# Mutating a nanobody against a DUF5678 protein

The target was a DUF5678 domain-containing protein from Gemmataceae.

Target sequence: MSAPDPSGPATATAAPPDPTPADADALFASAFWFDTHATAELIEPYRGMHVAILGEQIIDADSDKESLFRRLDAQDALPPYRVLIRYVPTEEEAWSGLW

Starting nanobody, numbered sequentially along the chain: QVQLVESGGGSVQAGGSLRLSCAASGSTSNVWGIGWFRQAPGKEREGVAALRLGGGRTYYADSVKGRFTVSLDNAKNTVYLQMNSLKPEDTALYYCAAYLRVRPGRFYDFDPQYWGQGTQVTVSA

This is the structural model for those sequences.
């Protein structure tokens, strides 16, 4: 009776990889930075817009999310999985519900 | 799909302590973290503290560092905010929210969601 032969470990390179734990930490850090530093002074110019955040900076913004994504996708130098997208509500939206 | 319920608020004098609870139920498979937020009258809702699930890393606003501690009880599916050395400026309605991983291309919509009704914290001088 022979023991089952465990398949040797496959070292496969996944084609586009999932975010690494480091990517997840960077995204979370950016999200929390925005949530703690996006005071009314910082966010007022962006009301009603989607903002792109890298590290602790707003690097681009647009009221049309698809236009924003197209501009960001055109920038090969931007690191994948590190750019956070957030919607900044209008004053009316911020007053109207759970914000 | 996730429900979050805050509790533990109340009134205390400056220098006092409170512990808030954020009990989670429902499907949590896409939750990357739990954040505590607060909103005082006439102000924007702001992040206070957060915990990334899976890694256990914690984050704090500068105004609360050293005074507030966020922690997780996996068995109860509950995140706590221990608030010590409370100040009148900590007075606010406190909320918890889930940081969800949205399925993206190269860029992430990584917004806090599933806000509860909040729990009031009042700190008198």
């Amino acid at each position: 009776m022979s023991a089952p032969d465990p398949s040797g470990p496959a070292t496969a390179t996944a084609a586009p990889p999932d975010p690494t734990p480091a990517d997840a930490d960077a995204l979370f850090a950016s999200a929390f930075w925005f949530d703690t530093h996006a005071t009314a002074e910082l966010i007022e110019p962006y009301r009603g817009m989607h903002v792109a955040i890298l590290g602790e900076q707003i690097i681009d913004a647009d009221s049309d999310k698809e236009s924003l994504f197209r501009r960001l996708d055109a920038q090969d130098a931007l690191p994948p999985y590190r750019v956070l997208i957030r919607y900044v509500p209008t004053e009316e939206e911020a007053w109207s519900g759970l914000w | 799909q996730v429900q979050l319920v805050e509790s533990g608020g109340g009134s205390v004098q400056a220098g006092g302590s409170l512990r808030l609870s954020c009990a989670a139920s429902g499907s949590t498979s896409n939750v990357w973290g739990i954040g505590w937020f607060r909103q005082a009258p006439g102000k924007e809702r702001e992040g206070v503290a957060a915990l990334r699930l899976g890694g256990g890393r914690t984050y704090y606003a500068d105004s609360v560092k050293g005074r507030f501690t966020v922690s997780l009880d996996n068995a109860k599916n509950t995140v706590y905010l221990q608030m010590n050395s409370l100040k009148p400026e900590d007075t606010a309605l406190y909320y918890c929210a889930a940081y969800l991983r949205v399925r993206p291309g190269r860029f992430y919509d990584f917004d806090p969601q599933y806000w509860g009704q909040g729990t009031q914290v009042t700190v008198s001088a």

Nothing was tested at the bench, so all structures and effects on binding here are predictions.

## Trial 1: F107N

We began in the binder's CDR3, where Phe107 lay against the target's Leu72, Asp73, Val83 and Ile85. Replacing it with asparagine was predicted to be tolerated, and the starting design remained the current lead. Asn107 only grazed the target's Tyr81, so the contacts did not explain why losing the ring cost so little.

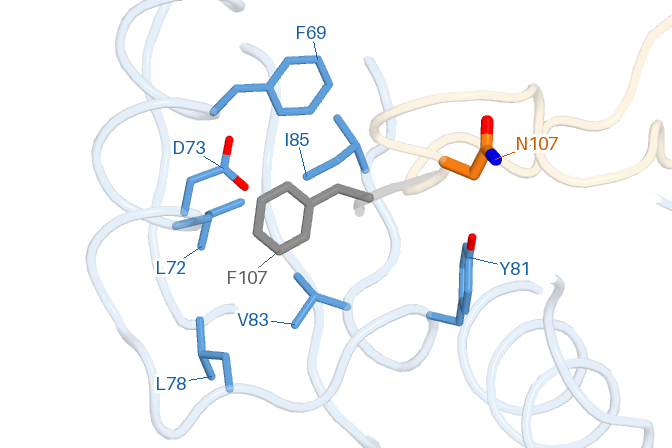
F107N near target Leu72, Asp73, Val83 and Ile85, with the old side chain gray, the new one orange and target residues blue. Throughout, dashed lines are the polar contacts of just the one model drawn; some don't hold up in repeat predictions, and the text doesn't count them.

## Trial 2: F107Y/D111T

Next, the same phenylalanine became tyrosine, while CDR3's Asp111, which formed a salt bridge with target Arg86, became threonine. The pair was predicted to be advantageous and was carried forward.

The pose shifted. Tyr107 added packing against target Phe69 and Pro80 and hydrogen-bonded to Asp73, including its backbone, while Thr111 hardly reached Arg86. A ring with a hydroxyl plausibly suited this greasy patch with a polar rim, though neither mutation was tested alone.

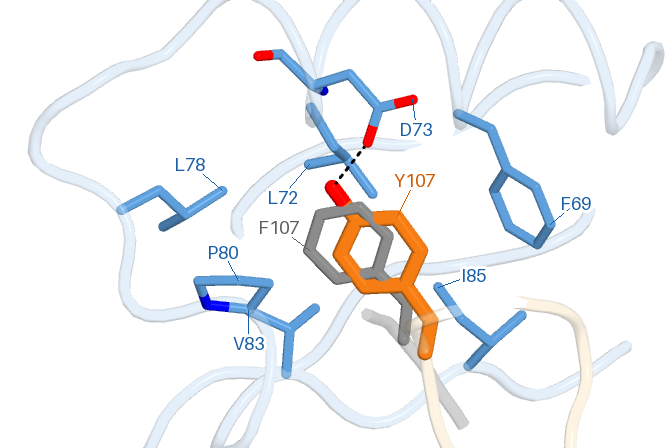
F107Y among target Phe69, Leu72, Asp73, Pro80, Val83 and Ile85.

## Trial 3: R57K/Y59K

Over in CDR2, Arg57 paired with target Asp25, and Tyr59 covered target Phe28, Ala29 and Phe32. Making both lysine was predicted to be damaging, so the current lead stood. Lys57 lost the salt bridge. Lys59 reached the same residues as the tyrosine, but a flexible, charged chain was probably a poorer cover for that nonpolar helix face.

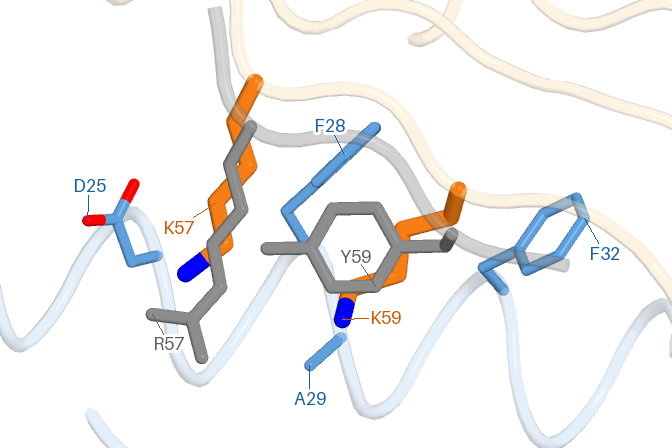
R57K/Y59K beside target Asp25, Phe28, Ala29 and Phe32.

## Trial 4: Y107I/P112R

Back in CDR3, Tyr107 both packed and hydrogen-bonded to target Asp73, whereas Pro112 just brushed target Asp35 and Arg86. Isoleucine and arginine in their places were predicted to be damaging and were dropped.

In a shifted pose, Ile107 kept most of the nonpolar contacts but lost target Pro80 and the bonds to Asp73. Arg112 found no stable partner. The missing hydroxyl may have mattered, but so may the loss of a proline that restrained the loop.

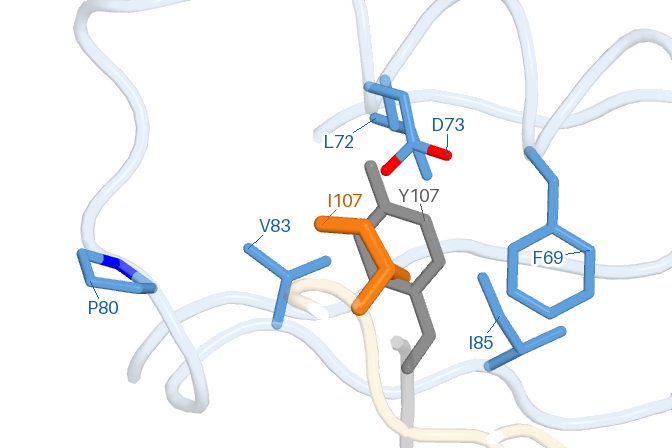
Y107I near target Phe69, Leu72, Asp73, Pro80 and Ile85.

## Trial 5: Y59D/Y99A

Here two tyrosines changed together. Tyr59 lay on the target helix, and CDR3's Tyr99 packed against target Phe28, Ala31 and Asp35, hydrogen-bonding to the last. The prediction was that this pair would be damaging, and it was discarded. Ala99 had no lasting contact, and Asp59 lost target Ala29. Stripping aromatic cover from the helix while adding a charge was the likely cost.

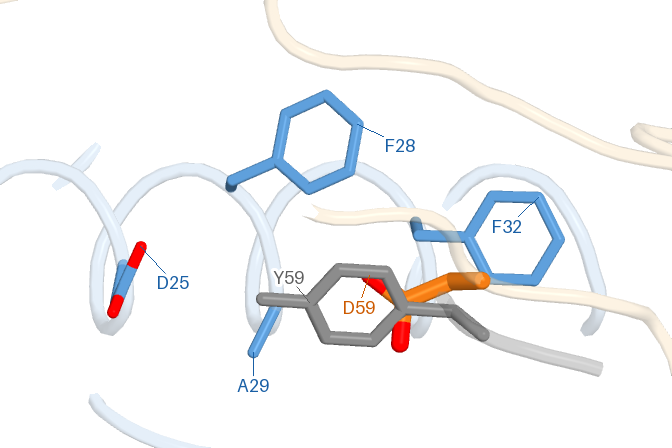
Y59D facing target Asp25, Phe28, Ala29 and Phe32.

## Trial 6: R101G/P104D

In CDR3, Arg101 made a salt bridge with target Asp18, and Pro104 skimmed target Lys65 and Phe69. Glycine and aspartate there were predicted to be tolerated, leaving the current lead in place. Gly101 lost touch with the target, while Asp104 paired with Lys65 and packed on Phe69. Perhaps one salt bridge replaced the other, or neither was worth much.

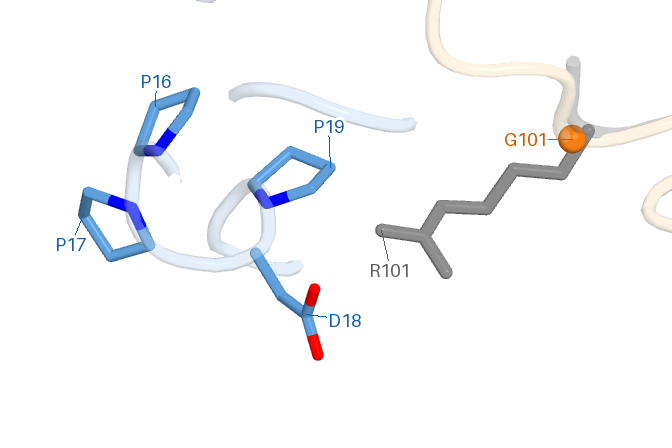
R101G beside the target loop from Pro16 to Pro19.

## Trial 7: R101I

This time Arg101, the partner of target Asp18, changed alone, to isoleucine. That was predicted to be advantageous, and it gave us a new current lead.

Ile101 packed against target Pro19. Elsewhere, binder Arg103 bonded to the backbone of target Pro16, and binder Pro104 met target Ile85, although binder Tyr99 lost some packing. Nonpolar contact with this proline-rich loop apparently served better than the charge pair.

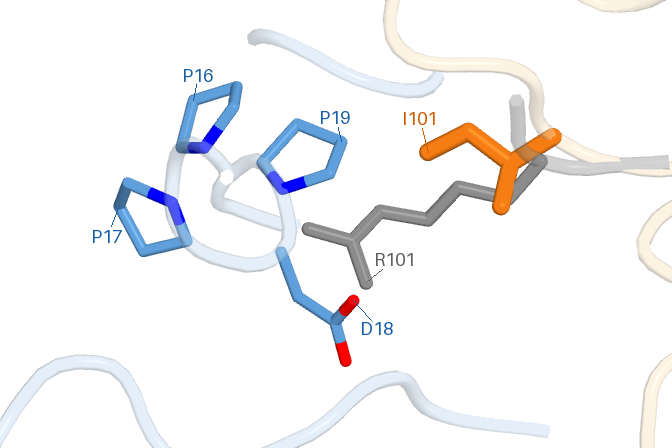
R101I beside target Pro16, Pro17, Asp18 and Pro19.

## Trial 8: R52K/Y99Q

CDR2's Arg52 lay along target Ala24, Asp25 and Phe28, forming a salt bridge with Asp25. Tyr99 still touched target Phe28 and bonded to Asp35. Changing them to lysine and glutamine was predicted to be severely damaging, and we kept neither.

Lys52 preserved the salt bridge, but Gln99 scarcely reached the target, and binder Trp32 and Ile101 came off target Pro19. That pointed toward the lost tyrosine, without clearing the lysine.

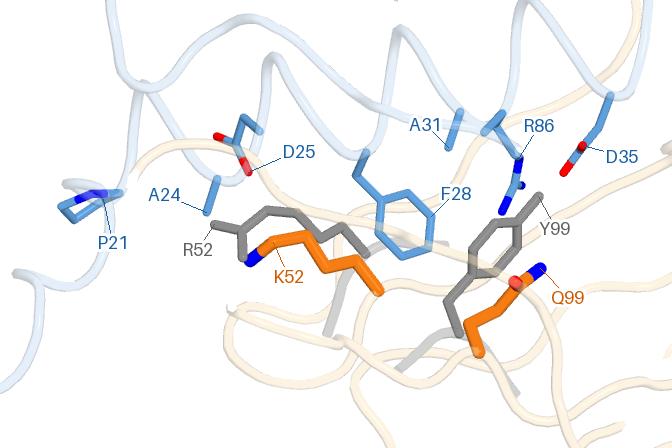
R52K/Y99Q near target Ala24, Asp25, Phe28 and Asp35.

## Trial 9: W32F/G55S/D109S/F110V

These mutations spanned all three binding loops. CDR1's Trp32 touched target Asp18, Pro19 and Ala24, while CDR2's Gly55 had no stable contact. In CDR3, Asp109 lay along target Leu84 to Arg86, pairing with the arginine, and Phe110 packed on target Ala24, Leu27 and Phe28. Together, the changes were predicted to be advantageous, and all entered the current lead.

Binder Phe32 now packed on target Ala24 and Phe28. Val110 sat against target Ala31 and Leu84, keeping the backbone bond to Arg86. Ser55 hydrogen-bonded to target Asp25, and Ser109 to the backbone of target Ile85. The smaller hydrophobic residues may have fitted together better, but no single mutation could take the credit.

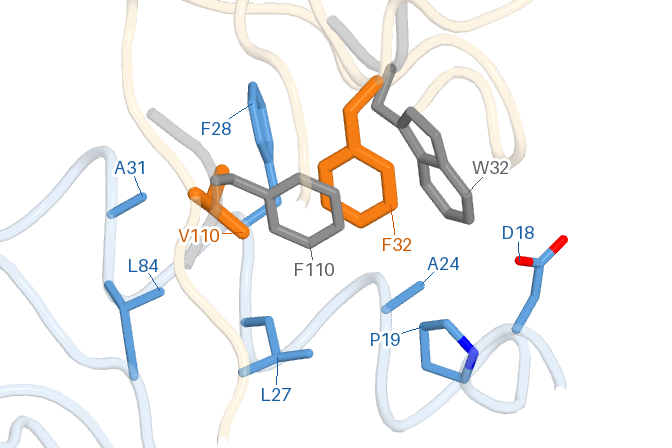
W32F/F110V around target Pro19, Ala24, Leu27, Phe28, Ala31 and Leu84.

## Trial 10: S55T/R57N/Y59S/Y99L

Now consider the residues facing the target's helix: Ser55 and Arg57 held its Asp25, Tyr59 covered Phe28, Ala29 and Phe32, and Tyr99 bonded to Asp35. Replacing them all was predicted to be highly damaging, so the current lead stayed.

Thr55 and Asn57 all but released Asp25. Ser59 kept only target Phe32, and Leu99 only target Phe28. The helix had lost polar partners and aromatic cover at once, which probably explained the size of the drop.

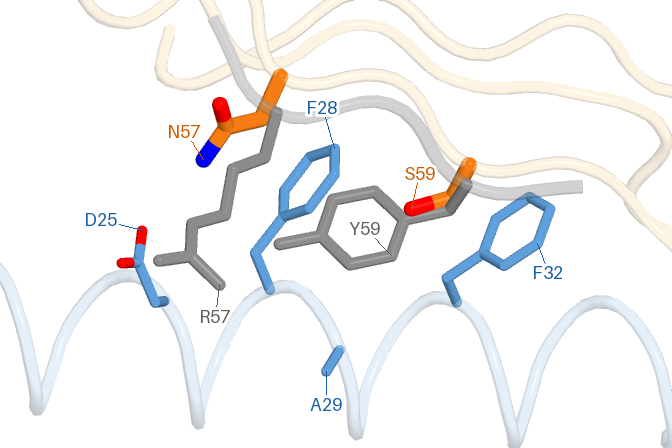
R57N/Y59S along target Asp25, Phe28, Ala29 and Phe32.

## Trial 11: A50R/Y59W/Y108T/P112V

CDR2's small Ala50 sat against target Phe28 and Phe32, alongside Tyr59. CDR3's Tyr108 packed on target Pro19, Leu27 and Tyr81 and bonded to the backbones of Pro17 and Ile85, while Pro112 touched only lightly. This set of replacements was predicted to be damaging and went no further.

The pose moved, breaking the backbone bond between framework Gly47 and target Asp35. Arg50 lay on the helix, Trp59 kept only target Phe32, and Val112 had no steady partner. Thr108 ended up at target Phe69, Leu72 and Ile85. Extra bulk in CDR2 and a lost ring in CDR3 could each have unsettled the fit.

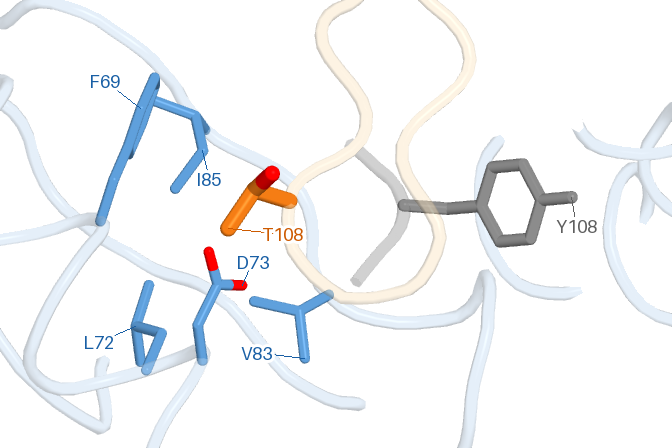
Y108T near target Phe69, Leu72 and Ile85, with the old binder laid onto the new pose.

## Trial 12: Y59M/R106Y/Y107I/T111Y

Tyr59 on the helix changed again, along with CDR3's Arg106 and Tyr107, both bonded to target Asp73, and Thr111, which now rested on target Arg86. The combination, predicted to be damaging, was set aside.

Tyr106 still bonded to Asp73, and Tyr111 still packed on Arg86. But Met59 lost target Phe28, and Ile107 retained only target Leu72 and Ile85. Those thinner contacts seemed the likelier cause.

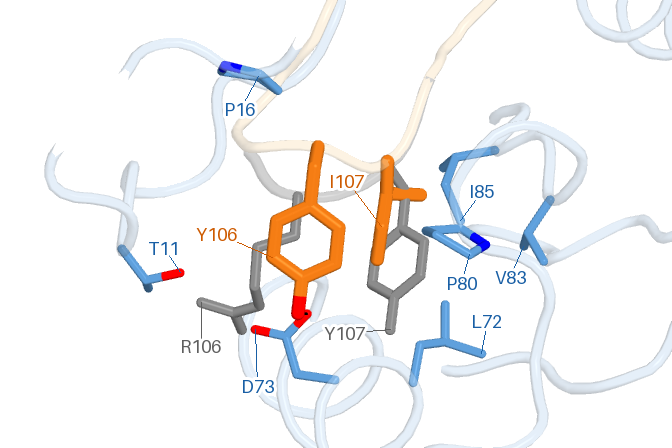
R106Y/Y107I near target Pro16, Leu72, Asp73 and Ile85.

## Trial 13: R57K/R106N

What about the arginines' salt bridges, from Arg57 to target Asp25 and from Arg106 to target Asp73? Lysine and asparagine, respectively, were predicted to be tolerated, with no change of current lead. Lys57 kept its bridge this time, while Asn106 left Asp73 for target Pro16. The bridge at 106 therefore looked dispensable, and Y59K became the stronger suspect in trial 3.

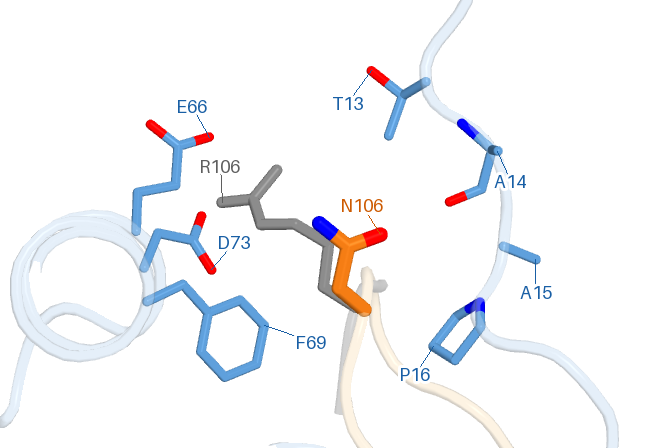
R106N amid target Pro16, Glu66, Phe69 and Asp73.

## Trial 14: L53I/R106N/S109D/T111S

CDR2's Leu53 had no regular target contact. In CDR3, Arg106 paired with target Asp73, Ser109 bonded to the backbone of target Ile85, and Thr111 leaned on target Arg86. Mutating them together was predicted to be tolerated but was not adopted.

Ile53 stayed clear of the target, Asn106 hydrogen-bonded to Asp73, and Ser111 kept its packing. Asp109 made only glancing contact, which suggested that the serine's bond was not essential.

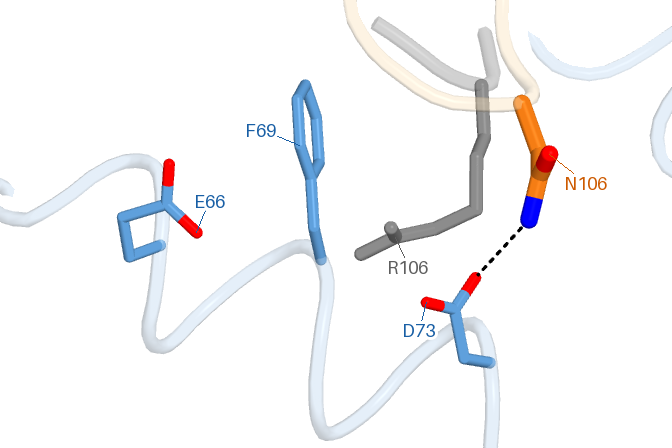
R106N near target Glu66, Phe69 and Asp73.

## Trial 15: S55Y/R103F

Aromatic rings then replaced Ser55, which bonded to target Asp25, and CDR3's Arg103, which brushed target Pro16, Pro17 and Tyr81. These too were predicted to be tolerated, and the current lead held. Tyr55 packed on Asp25 without the hydrogen bond, and Phe103 packed on the residues the arginine had brushed. The added packing may simply have offset the lost bond.

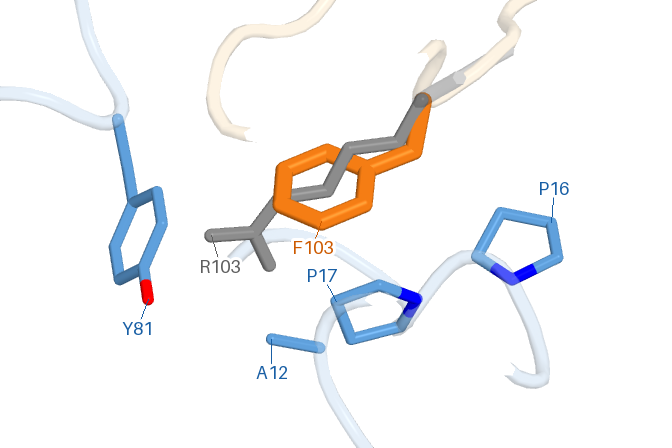
R103F beside target Pro16, Pro17 and Tyr81.

## Trial 16: R57H/R106M

We returned to Arg57 and Arg106, the partners of target Asp25 and Asp73. With histidine and methionine there, the change was predicted to be tolerated, and the current lead was retained. His57 hydrogen-bonded to Asp25, while Met106 merely grazed target Pro16. Evidently neither position depended on a salt bridge.

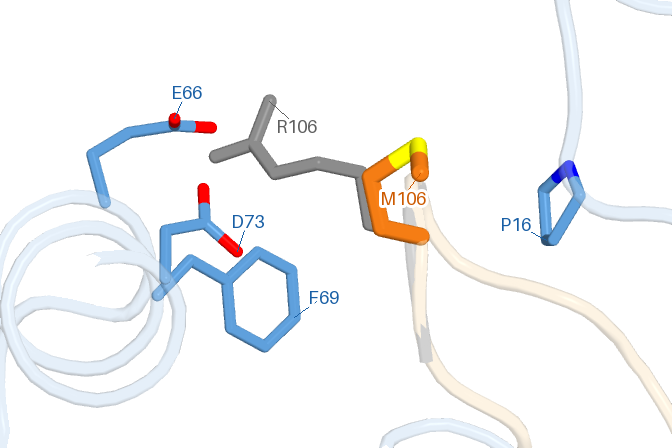
R106M amid target Pro16, Glu66, Phe69 and Asp73.

## Trial 17: Y108M/P112Q

Tyr108 nestled among target Pro19, Leu27 and Tyr81 and bonded to the backbone of Pro17, while Pro112 skimmed target Asp35 and Arg86. Methionine and glutamine in their places were predicted to be strongly damaging and were rejected.

Met108 kept the packing but lost the Pro17 bond, and Gln112 gained hydrogen bonds to Asp35 and Arg86. Yet the pose shifted, and CDR2 lost contacts with target Ala24 and Asp25. Every trial that replaced Pro112 had moved the pose, hinting at a structural role, although that mutation never came alone.

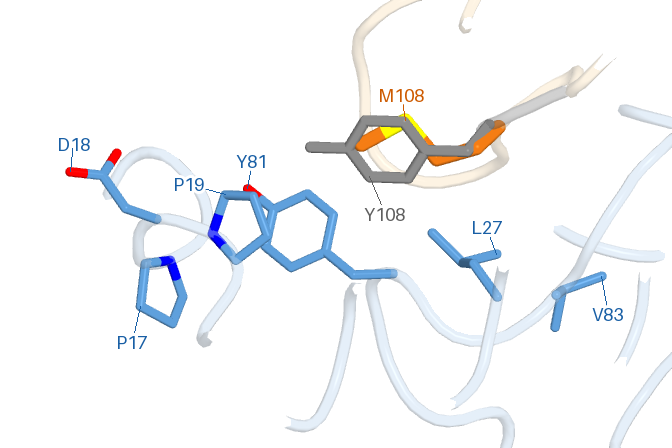
Y108M among target Pro17, Pro19, Leu27 and Tyr81.

## The final design

The best design came from trial 9 and carried W32F/G55S/R101I/F107Y/D109S/F110V/D111T. It was predicted to be far better than the start, with a confidently modelled interface.

Final sequence: QVQLVESGGGSVQAGGSLRLSCAASGSTSNVFGIGWFRQAPGKEREGVAALRLGSGRTYYADSVKGRFTVSLDNAKNTVYLQMNSLKPEDTALYYCAAYLIVRPGRYYSVTPQYWGQGTQVTVSA

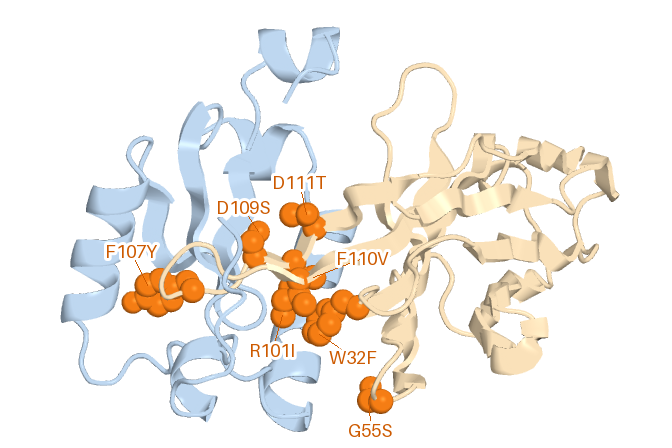
The whole final complex, with the target pale blue, the binder pale orange and side chains that differ from the start as orange spheres.

## What this target wants from a binder

Along the target helix from Ala24 to Asp35, the predictions favored nonpolar cover with polar partners at the edges. That meant tyrosines at binder positions 59 and 99, the latter bonding to target Asp35, with a small residue at 50, phenylalanine at 32 and valine at 110. Target Asp25 was met by binder Arg52 and by hydrogen-bond donors at 55 and 57, where there was more latitude.

In CDR3, the predictions favored tyrosine at 107 for the patch around target Leu72 and Asp73, tyrosine at 108 against target Pro19, Leu27 and Tyr81, and backbone bonds to the target strand at Ile85 and Arg86. Isoleucine at 101 was the only gain traced to a single mutation. Binder positions 103, 106, 109 and 111 were more forgiving.

The changes to avoid, on evidence from combined mutations, were replacing those tyrosines or binder Pro112, and perhaps crowding position 50. Salt bridges at binder positions 57, 101 and 106 could be given up without a predicted cost to binding.